# Side-chain changes in a minibinder against a Salinicoccus acetyltransferase

The starting design was a helical minibinder of 66 residues, modelled with its first helix lying against a GNAT family acetyltransferase from Salinicoccus. Every structure and every effect on binding described here was predicted by computer, and none was measured.

Target sequence: MSFEIRTAGVSDAEDISRVQVDSWRTTYKGIVSDDYLSALDYRKRQEVWESVVTQNNTFLLIDEEGSTVGFAVGGPERSEEHIGYDGELYAIYLYEAVQGTGGGRRLFDAVVADLIERGFESMIIIALEDNDACGFYEKMGGRVIAKEETDIGGDRLTELVFGWKDIKNI

Starting design: SEKSRAIMLVLIMVVTYMDRDKMIRYIRRLYEKVSREDLEYLYDYFSKKDSFKDPAEIAEEVLEER

Co-folded model of the target and the binder:
């Protein structure tokens, strides 16, 4: 499969919202409550993404037909709970049908390159333990540095924190 | 400005984070002047249907009035 990576603009926010809501529903079905997932709203998400893309690089995965089929975004580590880690991959999502085709690696690499360009030396990714993406993060060289409880939609779940101490050598 | 950075953090965490209380805790650690009630309002506003206000305007309005 041949994919293109490009940076999102405001006009891409609708497509980002659709990828996000649809991929959350497929990824987290059986993990996060159906009520939580059904309450996600495409229009509401689009409006927030219109603001986010003007303030932070968001990378799009574009398929051979020119359609947006994935996105990823990162920046400074947000919690300040992980000493020695200065960057974070905030989100990486693809439509279920596109997963396992190398697109996730392309998006991951784009965020890492952006973090390096911005002067970050390390990064974390936080993922629910039951998310299949955990295997992908381990394969990319991430190490579990913390295990934390989280509450999503009334469900008590476990998050794994994956760390990369030196993102220049991934 | 510090408030502009707080607004940006709120917006990106709302779309990238699913744990409401954890998000609030992280933002308040970095921007302790922002009340828990304001952050709960913003999270609930962006998470529910039937919203008519611009997300950035709402976040700015809530955070600037403090």
């Amino acid at each position: 499969m041949s994919f293109e990576i490009r940076t999102a603009g405001v006009s891409d926010a609708e497509d980002i919202s659709r990828v996000q809501v649809d991929s959350w529903r497929t990824t987290y079905k059986g993990i996060v409550s159906d009520d939580y997932l059904s309450a996600l709203d495409y229009r509401k998400r689009q409006e927030v993404w219109e603001s986010v893309v003007t303030q932070n690089n968001t990378f799009l995965l574009i398929d051979e037909e020119g359609s947006t089929v994935g996105f990823a975004v990162g920046g400074p580590e947000r919690s300040e709970e992980h000493i020695g880690y200065d960057g974070e991959l905030y989100a990486i999502y693809l439509y279920e049908a596109v997963q396992g085709t190398g697109g996730g690696r392309r998006l991951f690499d784009a965020v890492v390159a952006d973090l390096i360009e911005r002067g970050f030396e390390s990064m974390i990714i936080i993922a629910l333990e039951d998310n299949d993406a955990c295997g992908f993060y381990e394969k990319m060289g991430g190490r579990v540095i913390a295990k934390e409880e989280t509450d999503i939609g009334g469900d008590r779940l476990t998050e794994l924190v994956f760390g990369w101490k030196d993102i220049k050598n991934i | 400005s510090e408030k502009s950075r707080a607004i940006m953090l709120v917006l990106i965490m709302v779309v990238t984070y699913m744990d409401r209380d954890k998000m609030i805790r992280y933002i308040r650690r970095l921007y302790e002047k922002v009340s828990r009630e304001d952050l709960e309002y913003l999270y609930d506003y962006f998470s529910k249907k039937d919203s008519f206000k611009d997300p950035a305007e709402i976040a700015e309005e809530v955070l600037e009035e403090r």

On the binder's first helix, Leu11, Ile12 and Val15 rested against a largely hydrophobic target surface formed by Val48, Trp49, Val52 and Tyr90. Binder Met13, Thr16 and Tyr17 gathered around target Arg78. In the loop after that helix, binder Met18 sat among target Trp24, Tyr28, Tyr36 and Ile152, while binder Asp19 hydrogen-bonded to target Thr150 and Asp151.

The binder's second helix supplied salt bridges, from Lys22 to target Glu148 and Glu159, and from Arg25 and Arg29 to target Glu81. Later parts of the chain leaned on the target around Lys44, Glu47 and Val48. Each variant below was made from, and compared with, the best design up to that point, called the incumbent.

1. M13E came out far behind the starting design in the prediction. Met13, on the binder's first helix, had packed against target Arg78. A glutamate might seem a natural partner for an arginine, but the variant could not be placed on the target with confidence. Arginine also offers a flat face and a hydrocarbon stem to lie against, and methionine may have suited those better than a charged group did.

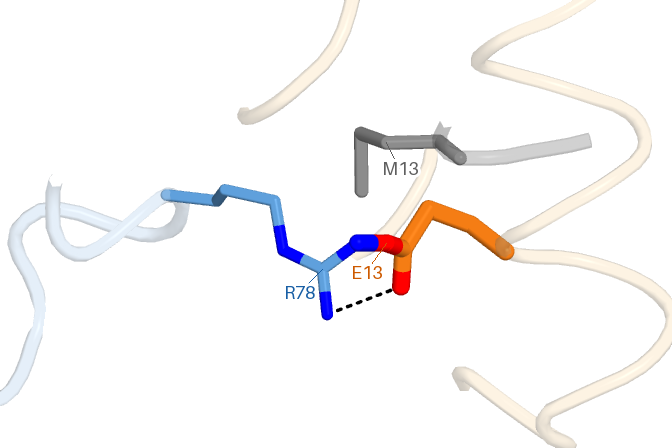
M13E beside target Arg78, with the old side chain in gray, the new one in orange and the target in blue. Throughout, dashed lines are the polar contacts of just the one model drawn; the discussion ignores those that don't recur across predictions.

2. L11Y and K22R together greatly reduced predicted binding. Binder Leu11 had rested on target Val48, while binder Lys22 had bridged to target Glu148 and Glu159 and hydrogen-bonded to the backbone of Glu149. No reliable pose emerged for the variant. Tyrosine may have been too bulky, or arginine may have held its charge in an unsuitable place, but the two effects could not be separated.

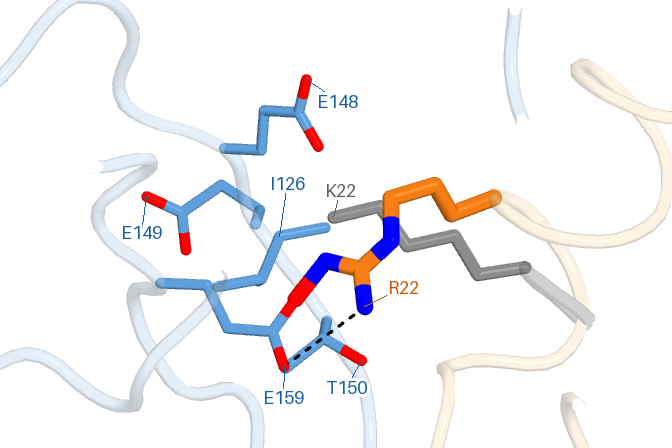
K22R with target Ile126, Glu148, Glu149, Thr150 and Glu159.

3. With K22L, the modelled interaction got much weaker. Leucine kept some hydrocarbon bulk on the binder's second helix but removed the amino group that had paired with target Glu148 and Glu159. The binder's placement became uncertain, which suggested that those salt bridges helped to locate it. The starting design remained the incumbent.

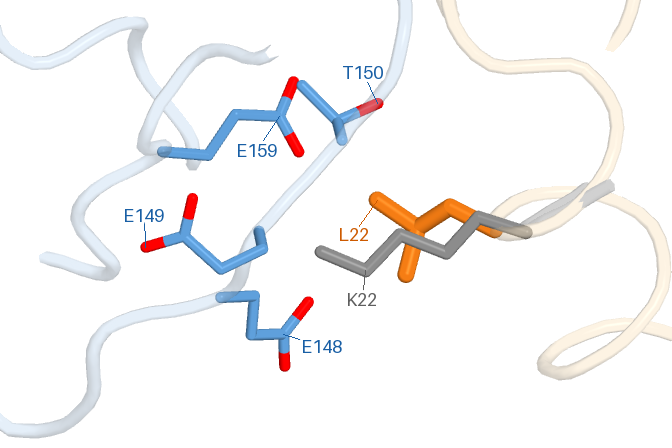
K22L near target Glu148, Glu149, Thr150 and Glu159.

4. I12N combined with R29K came out ahead in the prediction. On the binder's first helix, Ile12 had packed against target Val52 and Tyr90, whereas the polar Asn12 hydrogen-bonded to target Arg78. On the second helix, Lys29 kept the salt bridge to target Glu81, without the arginine's packing there or its hydrogen bond to the target's Ser79 backbone. The new bond to Arg78 was a plausible source of the gain, though neither change was tested alone. Both were carried forward.

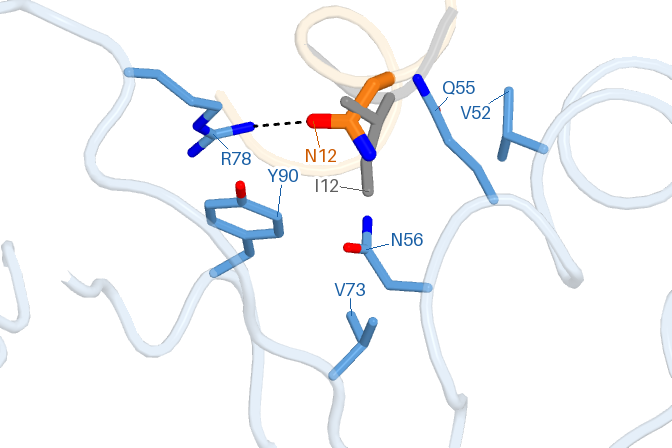
I12N among target Val52, Gln55, Asn56, Val73, Arg78 and Tyr90.

5. K49M was predicted to impair binding severely. In the new incumbent, this binder loop lysine hydrogen-bonded to the backbone of target Ser38 and Ala39 and lay against Ala39 and Asp41. Methionine has a similar reach but no charged, hydrogen-bonding tip. Losing that tip beside a polar target loop may be why the variant had no dependable pose.

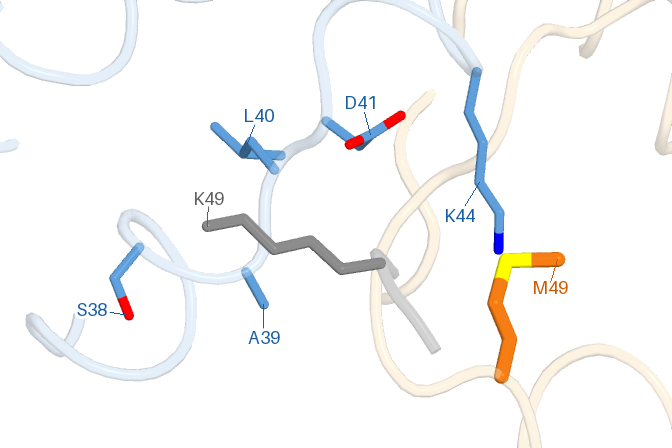
K49M, laid onto the earlier design's pose, with target Ser38, Ala39, Leu40, Asp41 and Lys44.

6. Predicted binding was reduced by K29I. The lysine on the binder's second helix had formed a salt bridge with target Glu81, while the short, branched isoleucine only grazed target Glu80. Binder Lys49 also lost its packing against target Ala39 and Asp41. The acidic loop holding the two glutamates seemed to prefer a long, positively charged partner, and Lys29 stayed.

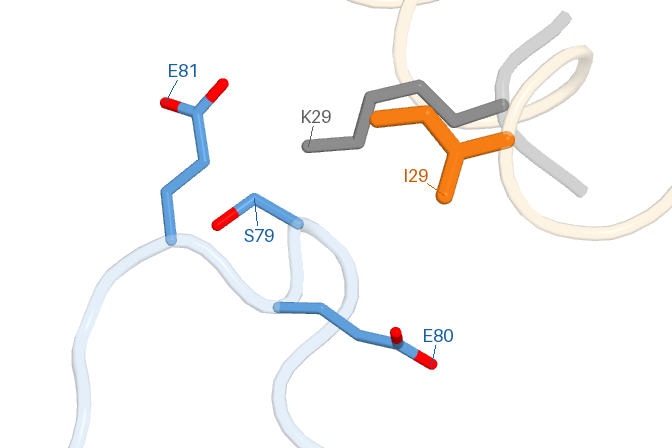
K29I next to target Ser79, Glu80 and Glu81.

7. K22W fell far behind the incumbent in the prediction. It put a large, neutral ring system where binder Lys22 had paired with target Glu148 and Glu159, and no trustworthy arrangement of the two proteins resulted. Crowding could have contributed, but the smaller leucine had also fared badly here, so the lost charge was the simpler explanation.

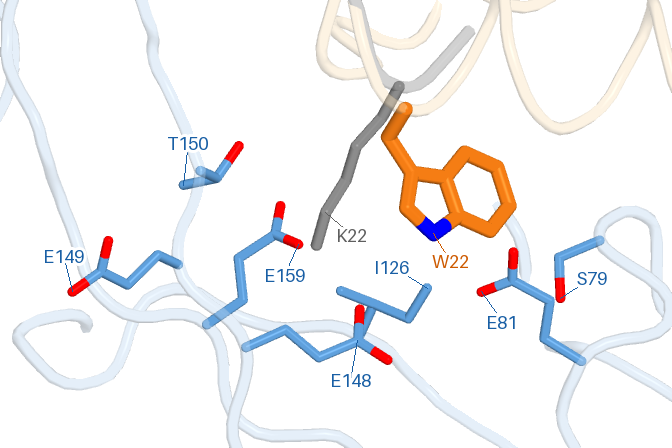
K22W, laid onto the earlier design's pose, with target residues including Ile126, Glu148 and Glu159.

8. K22A made the modelled interaction much weaker. The binder again lacked a convincing position once the lysine facing target Glu148 and Glu159 was gone. Alanine is too small to crowd its neighbours, so small, medium and large neutral replacements all pointed to a need for the salt bridges. Whether arginine could serve remained open, since it had appeared only in the unsuccessful pairing with L11Y.

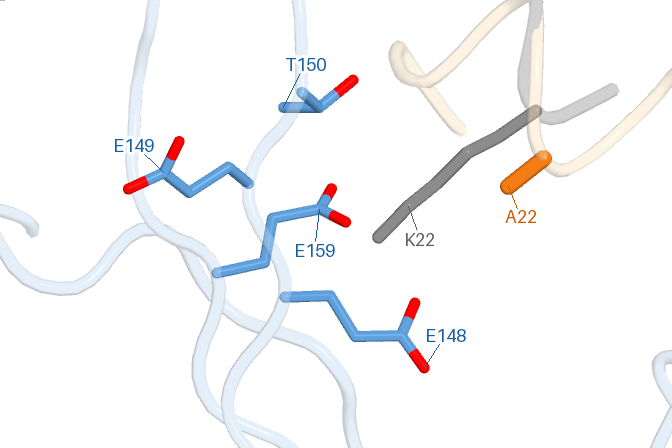
K22A facing target Glu148, Glu149, Thr150 and Glu159.

9. M18E greatly improved predicted binding. The binder's loop methionine had nestled among target Trp24, Tyr28, Val32, Tyr36 and Ile152. Glutamate kept the packing with Trp24, Tyr36 and Ile152, and added a hydrogen bond to Tyr36 and a salt bridge to target Arg45. This greasy-looking pocket apparently had polar partners that methionine could not use. The pose also shifted, bringing binder Ile7 against target Gln55 and binder Met8 against target Asn56 and Pro76. In exchange, binder Leu11 left target Val48, and hydrogen bonds from binder Asn12 to target Arg78 and from the binder's Val14 backbone to target Arg45 were lost. This variant became the incumbent.

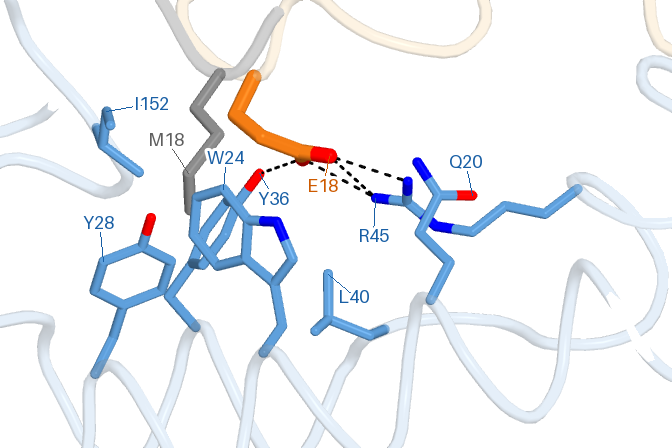
M18E among target residues including Trp24, Tyr28, Tyr36, Arg45 and Ile152.

10. The pair L11F and V15F came out far behind in the prediction. On the binder's first helix, Phe11 touched target Ser51, Val52 and Gln55, just as leucine had. Binder Phe15 kept its backbone hydrogen bond to target Gln20 and its packing with Trp49 and Val52, but traded target Val48 for Val73 and Tyr90. Contacts even appeared elsewhere, including a salt bridge from binder Lys22 to target Glu148. The contacts therefore did not explain the loss, although one or both rings may have strained the fit.

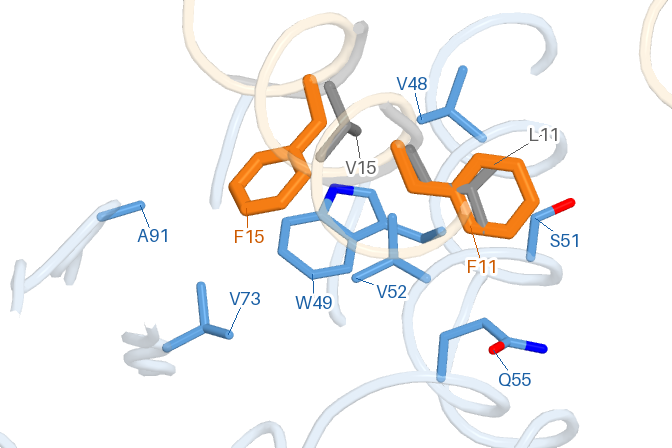
L11F and V15F with target residues including Val48, Trp49, Val52, Gln55 and Val73.

11. V15I together with E18M sharply reduced predicted binding. Binder Ile15 still met target Gln20, Val48 and Trp49, but no longer Val52. The restored binder Met18 regained target Tyr28 while giving up the hydrogen bond to Tyr36 and the salt bridge to Arg45. The pose moved, undoing the packing that binder Ile7 and Met8 had gained in variant 9. Given that earlier result, removing the glutamate probably did much of the damage, though isoleucine may have added to it.

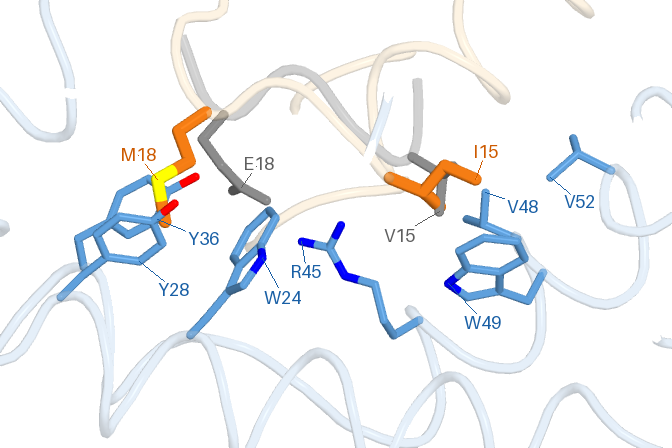
V15I and E18M with target Trp24, Tyr28, Tyr36, Arg45, Val48, Trp49 and Val52.

12. D19H was predicted to impair binding. Asp19, in the binder's first loop, had hydrogen-bonded to target Thr150 and the backbone of Asp151, whereas histidine simply lay against target Ile152. Next door, binder Glu18 lost its polar links to target Tyr36 and Arg45. New contacts from binder Val15 and Thr16 did not make up the difference. The aspartate may have held the loop where Glu18 could reach its partners.

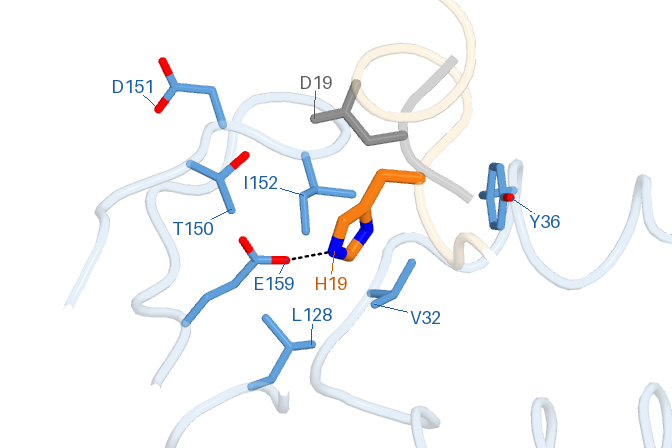
D19H near target residues including Tyr36, Thr150, Asp151 and Ile152.

13. R5K left predicted binding essentially unchanged. Near the start of the binder's first helix, arginine and lysine alike only brushed target Pro76. The swap preserved the charge at a marginal contact, so there was probably little to gain or lose. The incumbent kept Arg5.

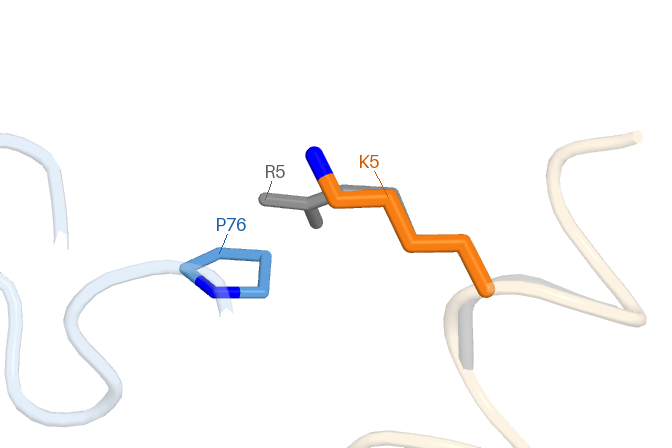
R5K beside target Pro76.

14. With F52M, the modelled interaction stayed about as strong. Both side chains packed against target Val48 from the binder loop after the third helix. This contact seemed to need a hydrophobic surface more than an aromatic ring in particular. The change was not adopted.

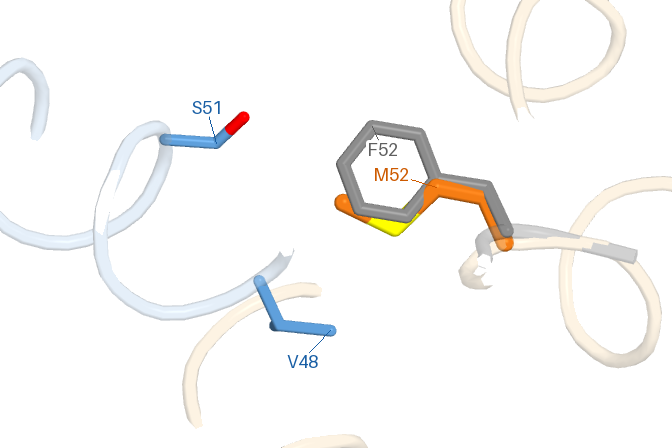
F52M with target Val48 and Ser51.

15. S4D finished roughly level with the incumbent in the prediction. Serine and aspartate each made only glancing contact with target Gln55 from the beginning of the binder's first helix. The added negative charge apparently found no partner, and Ser4 was retained.

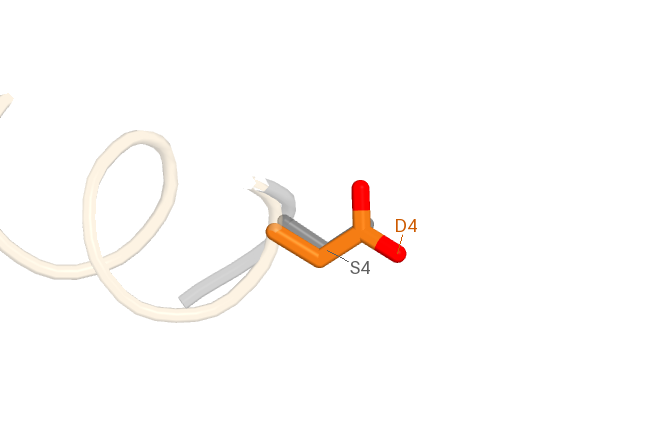
S4D, with no target residue close enough to be drawn.

16. S51V made the modelled interaction stronger. The binder's loop serine had touched and hydrogen-bonded to target Glu47. Valine gave up that bond but packed more broadly, against target Lys44, Glu47 and Val48, and neighbouring binder Phe52 gained contact with target Ser51. Lysine and glutamate have hydrocarbon stems, and covering these along with Val48 was probably worth more than the hydrogen bond. The change was kept.

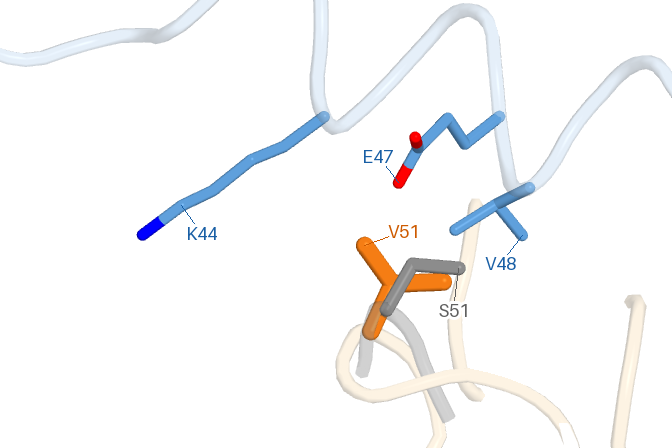
S51V against target Lys44, Glu47 and Val48.

The best design overall was variant 16, carrying I12N, M18E, R29K and S51V. It came out far ahead of the starting design in the prediction, and its interface was modelled with confidence.

Final design: SEKSRAIMLVLNMVVTYEDRDKMIRYIRKLYEKVSREDLEYLYDYFSKKDVFKDPAEIAEEVLEER

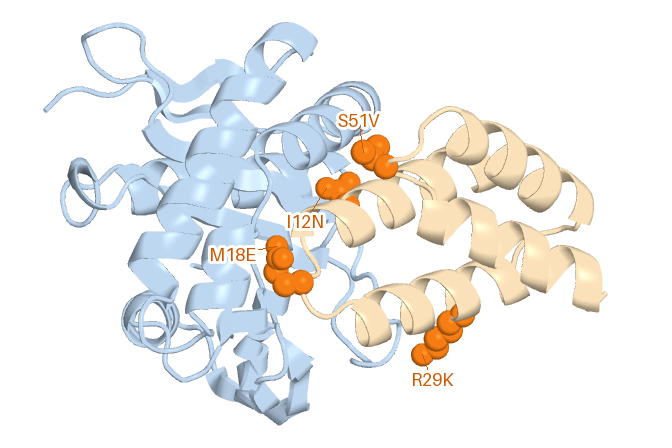
The whole final complex, with the target in pale blue, the binder in pale orange and the side chains that differ from the start as orange spheres.

Against this target, the predictions favored an acidic pair in the binder's first loop. Glu18 gave the largest gain, packing in the aromatic pocket while engaging target Tyr36 and Arg45, and Asp19 tied the loop to target Thr150 and Asp151. They also favored lysine at binder position 22, facing target Glu159, at position 29, facing target Glu81, and at position 49, although that residue was tested before the pose shifted and was not among the final contacts.

For packing, the predictions preferred modest aliphatic side chains: binder Leu11 and Val15 near target Val52, and binder Val51 over target Lys44, Glu47 and Val48. Around target Arg78, the favored design had neutral Asn12, Met13, Thr16 and Tyr17. Binder positions 4, 5 and 52 tolerated the swaps tried. The changes to avoid, as modelled, were neutral replacements for those lysines, glutamate at position 13, histidine at 19, a return to methionine at 18, and the combinations that put aromatic rings at 11 or 15.